Residue swaps in a minibinder against an SDR family oxidoreductase

The target was an SDR family NAD(P)-dependent oxidoreductase from Hyphomicrobiales, possibly one domain of it.

Target sequence: MRLSGKTAIITGGGSGIGRASAVRFAAEGAFVALVDRDGDGARETLSMLRERGGDGSVRVGDVGDPTFAATTVAQVTATRGRLDVLMTAAGFSCGGTVVTTSPEDWDAVLRANVGGTWLWARAAVPIMQRQK

Starting binder sequence: MSALERDGKYAFTFVLWREGGQLVSEFHARNVDTGDEISMPVPDPASPDMMAVLMSLFLRLVRYISRRDAARRRRRRRH

Predicted complex (target, then binder):
């Protein structure tokens, strides 16, 4: 298996692209730490990958929270001994235009996608750089 | 970015991994309705300026998609 012995963190793993990616990474042998605000969705994904012989964990929280991001990356790394893949599967972007997208929708998109990506990369890069 | 020219909702992912002893990363955009994807390398994921680069790439993709969706809506109203 291409990812045997590897550890992946996937944010947004409770649905959509994150879920599909989690199942694929686990099928390739990775341990998948699933992260999502939706605990039920994340646990459903964990059940799906375990039914297929994979393994993983669930951590529920706000991916846009700097403390949650930093502690989650540290905990997964400490528990697994390594971090090999970070995937942030941010929520859907708007399908609208600059005129039709409300400021509230725009702020939500930025927080989920940019914040939820940068905070996690910021925590993961130093760890992954130090690993062999 | 021809895959992103179609109507629909879009999902964005960022993937960071280790390949050949180096950190590599990509920013992906996917049209949820068609399954079409496009990816863009994120230059130097270990750079101290990574946040600015990532935000710039994300905002460029969002802006491109918004303009394309507006253009396609205008064509539909005319046709």
């Amino acid at each position: 298996m291409r990812l045997s012995g590897k550890t992946a963190i996937i944010t947004g793993g409770g649905s959509g692209i994150g879920r599909a990616s989690a199942v694929r990474f686990a099928a390739e042998g990775a341990f998948v730490a699933l992260v999502d605000r939706d605990g039920d969705g994340a646990r459903e994904t964990l059940s799906m990958l375990r039914e297929r012989g994979g393994d993983g964990s669930v951590r529920v929280g706000d991916v846009g929270d700097p403390t949650f991001a930093a502690t989650t990356v540290a905990q997964v790394t400490a528990t697994r001994g390594r971090l090999d893949v970070l995937m942030t599967a941010a929520g859907f972007s708007c399908g609208g235009t600059v005129v039709t997208t409300s400021p509230e929708d725009w702020d939500a998109v930025l927080r989920a996608n940019v914040g939820g990506t940068w905070l996690w990369a910021r925590a993961a890069v130093p760890i992954m750089q130090r690993q062999k | 970015m021809s895959a992103l020219e179609r109507d629909g909702k879009y999902a964005f992912t960022f993937v960071l991994w280790r390949e050949g002893g180096q950190l590599v990363s990509e920013f992906h955009a996917r049209n949820v309705d068609t399954g079409d994807e496009i990816s863009m390398p994120v230059p130097d994921p270990a750079s101290p300026d990574m946040m600015a680069v990532l935000m710039s790439l994300f905002l460029r993709l969002v802006r491109y998609i918004s303009r394309r969706d507006a253009a396609r809506r205008r064509r539909r109203r005319r046709h």

All structures and effects on binding described here were predicted by computer, not measured.

The first design changed the starting binder, which served as the reference, by Val15→Ser/Leu23→Phe. Val15, in the binder's first strand, grazed target Val85, Leu86 and Met87, while Leu23, in its second strand, lay against target Val125, Met128 and Gln129. The pair was predicted to diminish binding. No reliable binding pose emerged, so the contacts could not show whether the polar serine, the bulky ring or both were responsible.

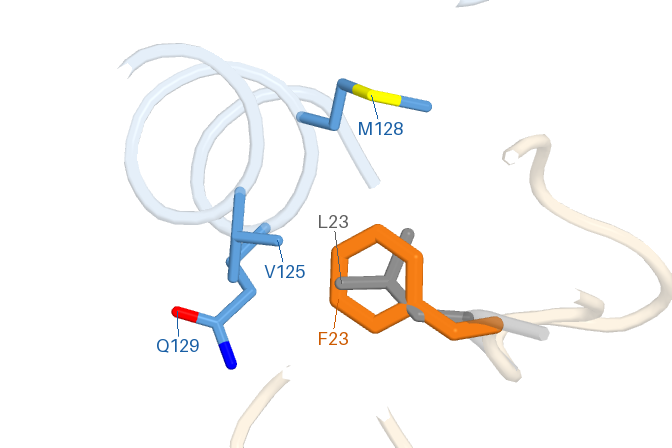
Binder Leu23→Phe beside target Val125, Met128 and Gln129, with the old side chain gray, the new one orange and target residues blue. Throughout, dashed lines are the polar contacts of just the one model drawn; the discussion ignores those that don't recur across predictions.

Arg6→Tyr altered a binder loop residue that had no lasting contact with the target. Computed binding stayed about level, and the swap was not kept. The tyrosine only brushed target Ser93, probably burying too little of its ring to matter.

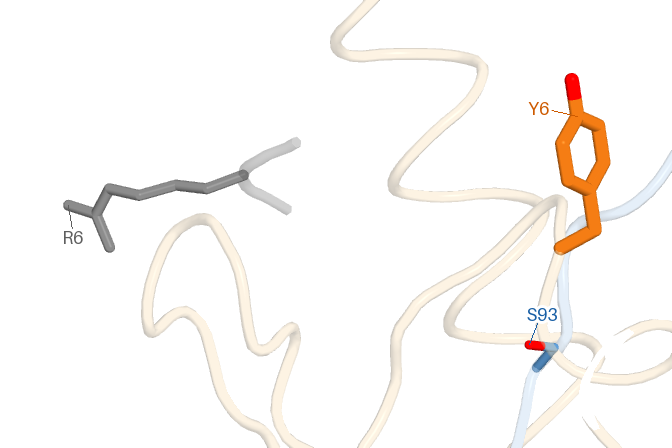
Binder Arg6→Tyr near target Ser93, with the old binder laid onto the new pose.

Ser66→Gln/Asp69→Leu lay in the binder's helix, where Ser66 lightly touched target Gly96 and Asp69 skimmed target Gly95 and Gly96. Affinity was expected to remain much the same, and the reference stood. Gln66 grazed target Cys94 and Val98, and Leu69 grazed Cys94. One set of glancing contacts had apparently been traded for another.

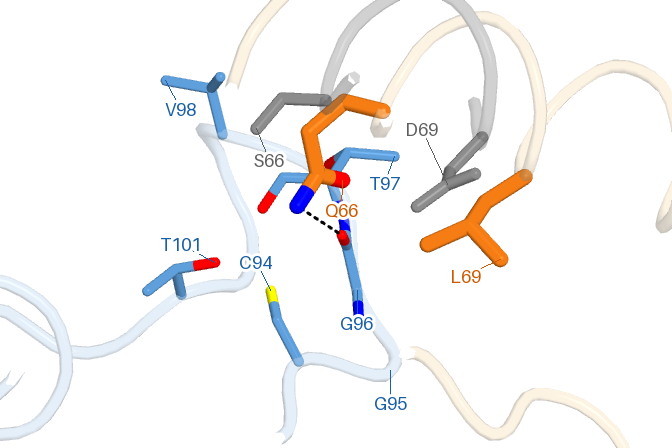
Binder Ser66→Gln/Asp69→Leu beside target Cys94, Gly95, Gly96, Thr97, Val98 and Thr101.

The next design was Leu23→Thr/Leu54→Ala. Binder Leu23 covered target Val125, Met128 and Gln129, and Leu54, in the binder's helix, rested on target Thr117 and Trp118. The predicted effect was negative. The binder could not be placed with confidence. Shortening both leucines plausibly removed needed hydrophobic surface, although their shares could not be separated.

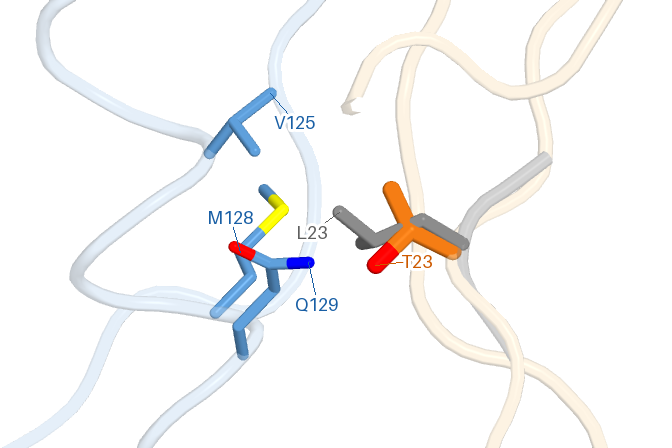
Binder Leu23→Thr beside target Val125, Met128 and Gln129.

Val15→Leu/Leu23→Thr combined the same threonine with a larger residue at binder position 15, where valine skimmed the target strand from Val85 to Met87. Computed binding went down, again without a dependable pose. Three unfavorable designs now shared the loss of Leu23, which cast suspicion on that position, though each had carried a second swap.

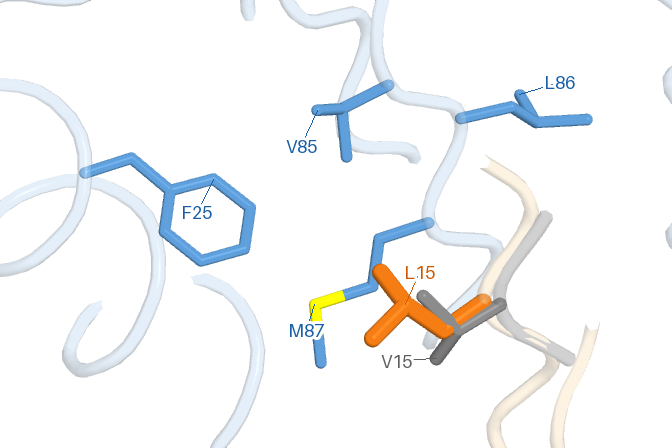
Binder Val15→Leu beside target Phe25, Val85, Leu86 and Met87.

Asp7→Ser removed a negative charge from a binder loop position that made no consistent target contact. The predicted effect was neutral, and the starting binder remained the reference. Ser7 brushed target Phe92 and Ser93, and binder Leu4 reached target Val109, but these additions seemed to count for little.

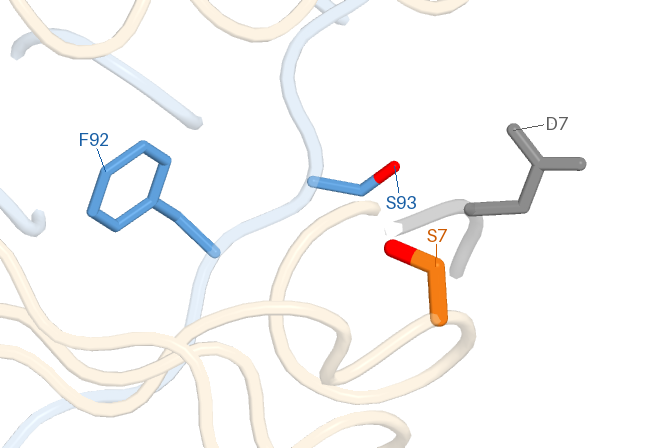
Binder Asp7→Ser near target Phe92 and Ser93, with the old binder laid onto the new pose.

In Arg18→Ile/Leu23→Pro, one swap replaced a first-strand arginine that hydrogen-bonded to the backbone of target Met128 and Gln131. The other replaced the leucine lying on target Val125, Met128 and Gln129. This design was expected to reduce affinity. Ile18 leaned on Met128 without the hydrogen bonds, and Pro23 retained only Gln129. Proline offers less reach than leucine and lacks the amide hydrogen used in strand pairing, so it may have suited the site poorly, but either swap could have contributed.

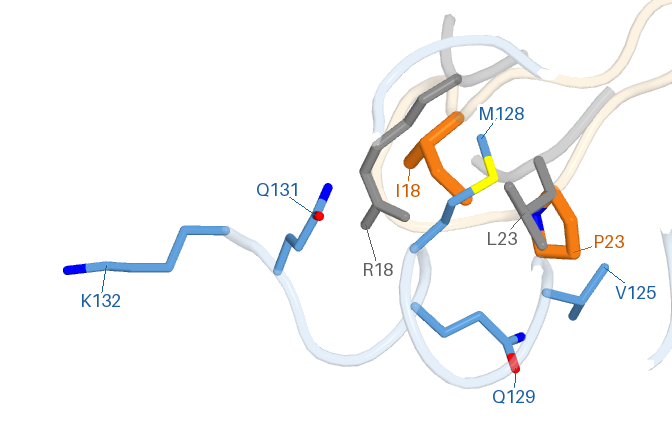
Binder Arg18→Ile/Leu23→Pro beside target Val125, Met128, Gln129, Gln131 and Lys132.

Leu16→Phe/Leu23→Pro changed both binder leucines that touched target Met128. Leu16, in the first strand, also lay against target Leu86 and formed a backbone hydrogen bond with it. Computed binding fell. Phe16 kept those interactions and added target Thr117, Ala121 and Val125, while Pro23 touched Val125 and Gln129. However, the backbone bond between binder Phe12 and target Ala90 disappeared, and binder Arg18 came near the like charge of target Arg82. The ring or the proline may have disturbed the strand pairing, offsetting the extra contacts.

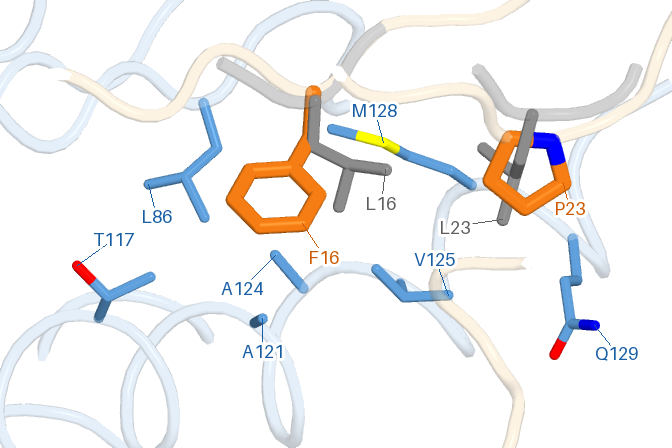
Binder Leu16→Phe/Leu23→Pro beside target Leu86, Thr117, Ala121, Ala124, Val125, Met128 and Gln129.

Ala11→Thr/Met51→Tyr followed. Ala11, in the binder's first strand, made slight contact with target Ile17 and Gly91, and Met51, in its helix, rested against target Trp118. The swaps were predicted to boost binding, and this design became the reference. The pose shifted, with Thr11 settling against Ile17, Tyr51 spanning target Val114 and Trp118, and binder Met50 also reaching Trp118. Both larger side chains probably covered hydrophobic surface more fully, though neither could be credited alone.

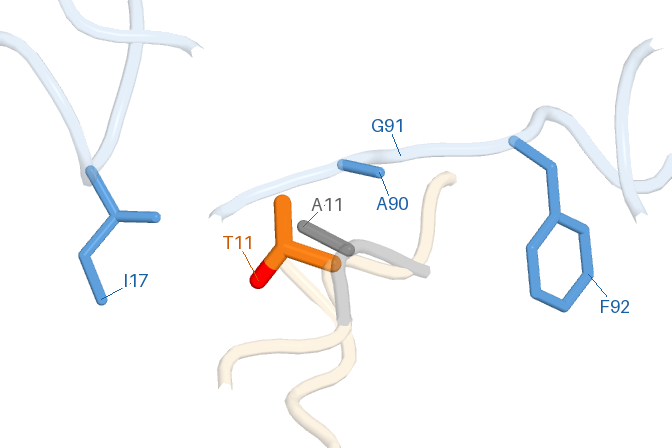
Binder Ala11→Thr beside target Ile17, Ala90, Gly91 and Phe92.

Thr13→Val/Met55→Glu was built on that reference. Binder Thr13 sat in the first strand against target Met87 and Ala89, and Met55 sat in the helix against target Val114. Computed binding went up, and both swaps were carried forward. Val13 kept the same partners, whereas Glu55 only grazed target Leu110 and Val114. Binder Arg30 gained contact with target Ile17, and binder Leu59 with target Trp106. Valine resembles threonine with a methyl in place of the hydroxyl, which plausibly suited its nonpolar neighbors, but its contribution was not isolated from the glutamate's.

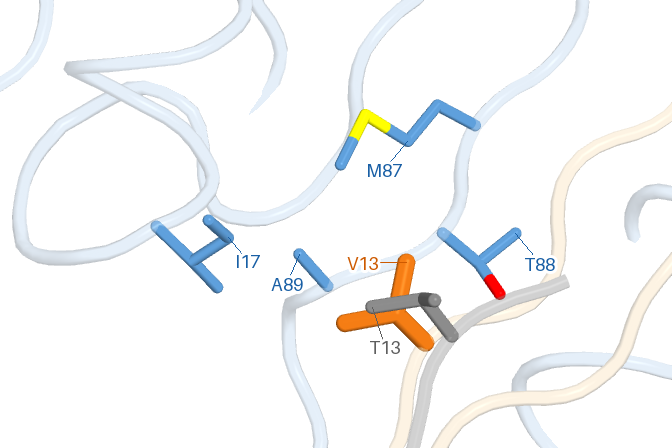
Binder Thr13→Val beside target Ile17, Met87, Thr88 and Ala89.

Thr11→Gly/Phe58→Leu made two binder residues smaller. Thr11 lay against target Ile17, and Phe58 extended from the binder's helix to target Val109, Leu110, Asn113 and Val114. The predicted effect was negative, so the reference was retained. Gly11 merely skimmed target Ile17, Ala90 and Gly91, and Leu58 held only Leu110 and Val114. Lost packing at either site could account for this, and glycine may also have loosened the strand.

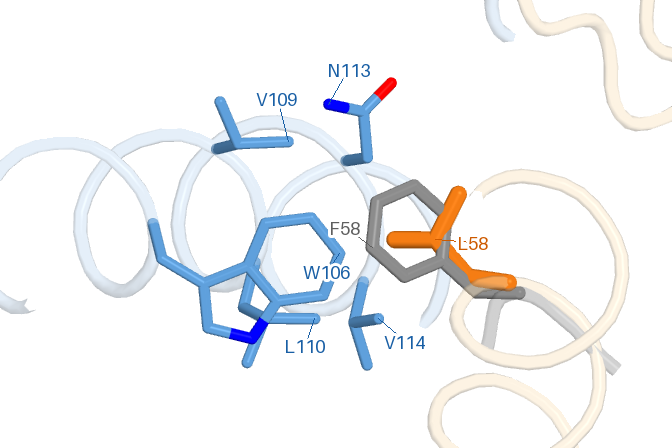
Binder Phe58→Leu beside target Trp106, Val109, Leu110, Asn113 and Val114.

The next swaps were Arg18→Ile/Thr34→Ser. In this reference, binder Arg18 hydrogen-bonded to the backbone of target Gln131, while Thr34 lay in a loop without regular target contact. Predicted binding was essentially unchanged, and neither swap was adopted. Ile18 rested on target Met128, and Ser34 stayed clear. Hydrophobic contact may have compensated for the lost hydrogen bond, which suggested that proline had been the larger problem in Arg18→Ile/Leu23→Pro.

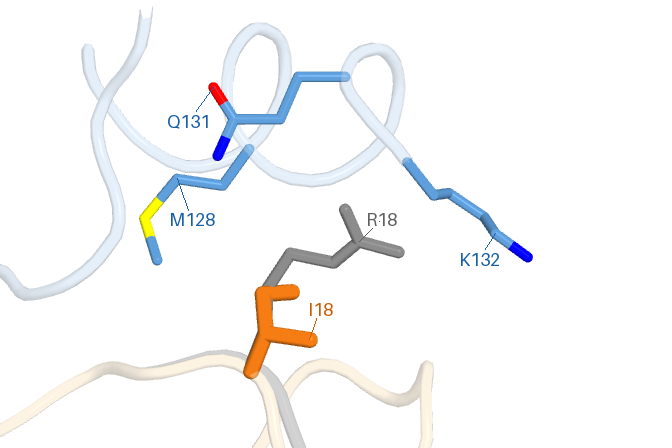
Binder Arg18→Ile beside target Met128, Gln131 and Lys132.

Arg6→Tyr was then tried on the current reference, where the loop arginine still had no stable target partner. Little change in affinity was expected, and the swap was set aside. Tyr6 now lay against target Cys94, and binder Met1 reached target Trp106. Contacts from this end of the chain may have been too flexible to add much.

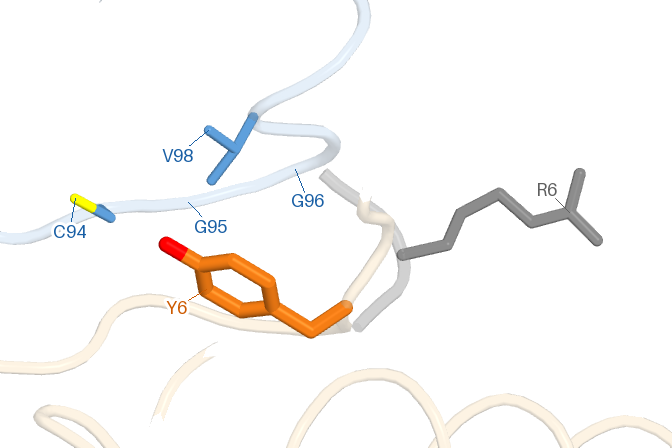
Binder Arg6→Tyr near target Cys94, Gly95, Gly96 and Val98, with the old binder laid onto the new pose.

Asp7→Ser was also revisited, with the binder's loop aspartate now lying against target Gly95. This time the swap was expected to enhance affinity, and the design became the reference. Ser7 made no persistent target contact, so new packing by the serine did not explain the gain. Removing a charge from beside the target backbone may have helped. That would fit the earlier neutral result, when the aspartate had not been held against the target.

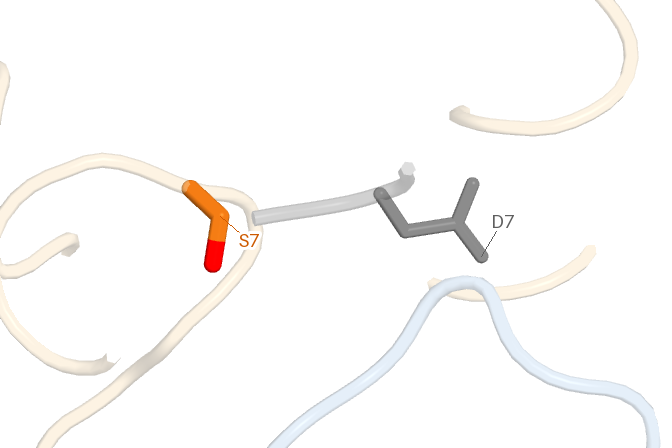
Binder Asp7→Ser, with the old binder laid onto the new pose and no target residue close enough to be drawn.

Val62→Phe enlarged a residue of the binder's helix that nestled against target Phe92 and Trp106. It was predicted to diminish binding and was dropped. Phe62 touched target Trp106 and Cys94 but not Phe92. That target residue also lost its contacts with binder Phe12 and Phe58 and its backbone bond with binder Tyr10. The added ring had probably crowded Phe92 out of the site that the smaller valine left open.

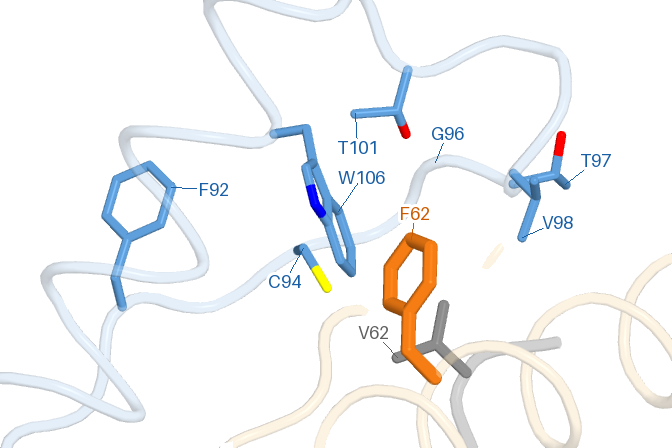
Binder Val62→Phe beside target Phe92, Cys94, Gly96, Thr97, Val98, Thr101 and Trp106.

Leu54→Met changed the residue of the binder's helix that rested on target Thr117 and Trp118. Computed binding went down, and the reference stood. Met54 touched the same partners, so the contacts did not explain the loss. Branched leucine may have fitted more snugly than either flexible methionine or the small alanine tried earlier.

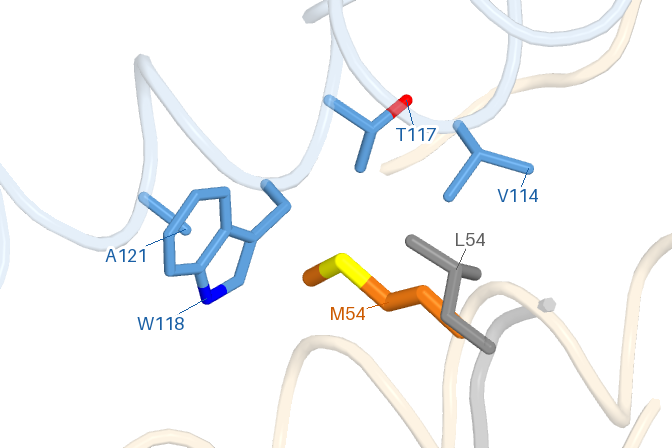
Binder Leu54→Met beside target Val114, Thr117, Trp118 and Ala121.

The best design overall therefore carried Asp7→Ser/Ala11→Thr/Thr13→Val/Met51→Tyr/Met55→Glu. It was predicted to bind far better than the starting binder, and its interface was modelled with confidence.

Final binder sequence: MSALERSGKYTFVFVLWREGGQLVSEFHARNVDTGDEISMPVPDPASPDMYAVLESLFLRLVRYISRRDAARRRRRRRH

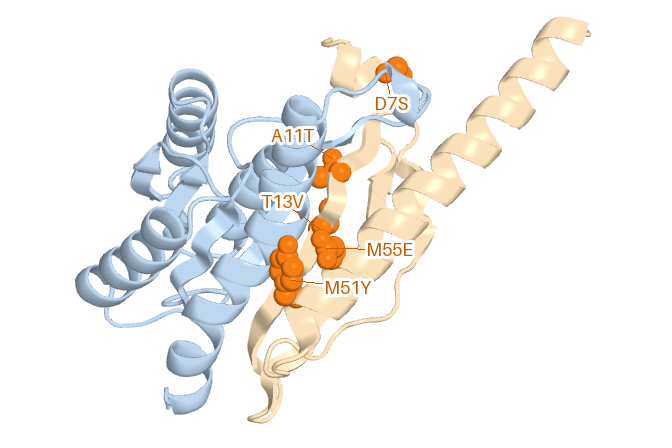
The final complex, with the target pale blue, the binder pale orange and side chains that differ from the start shown as orange spheres.

Taken together, the predictions favored a binder that paired a strand with the target's strand and covered the neighboring helices with well-fitted hydrophobic side chains. Binder Gly8, Tyr10, Phe12, Phe14 and Leu16 formed backbone hydrogen bonds with target Cys94, Phe92, Ala90, Thr88 and Leu86, respectively. Along that binder strand, the favored design had β-branched residues at positions 11, 13 and 15, with Thr11 against target Ile17 and Ala89 and Val15 against target Met87. Binder Leu23 suited target Val125, Met128 and Gln129, since every design that replaced it fared worse, albeit always with a second swap.

In the binder's helix, the predictions favored Tyr51 over target Val114 and Trp118, leucine at 54, an aromatic ring at 58 and a compact valine at 62, the latter two helping to enclose target Phe92. Only the preferences at 54 and 62 rested on single swaps. Serine was preferred to aspartate at binder position 7 once that residue lay against the target, while positions 6, 18, 34, 66 and 69 appeared tolerant of the swaps tried. The changes to avoid, on these predictions, were extra bulk at 62, methionine at 54 and, less certainly, replacing Leu23 or shrinking the side chains at 11, 54 and 58.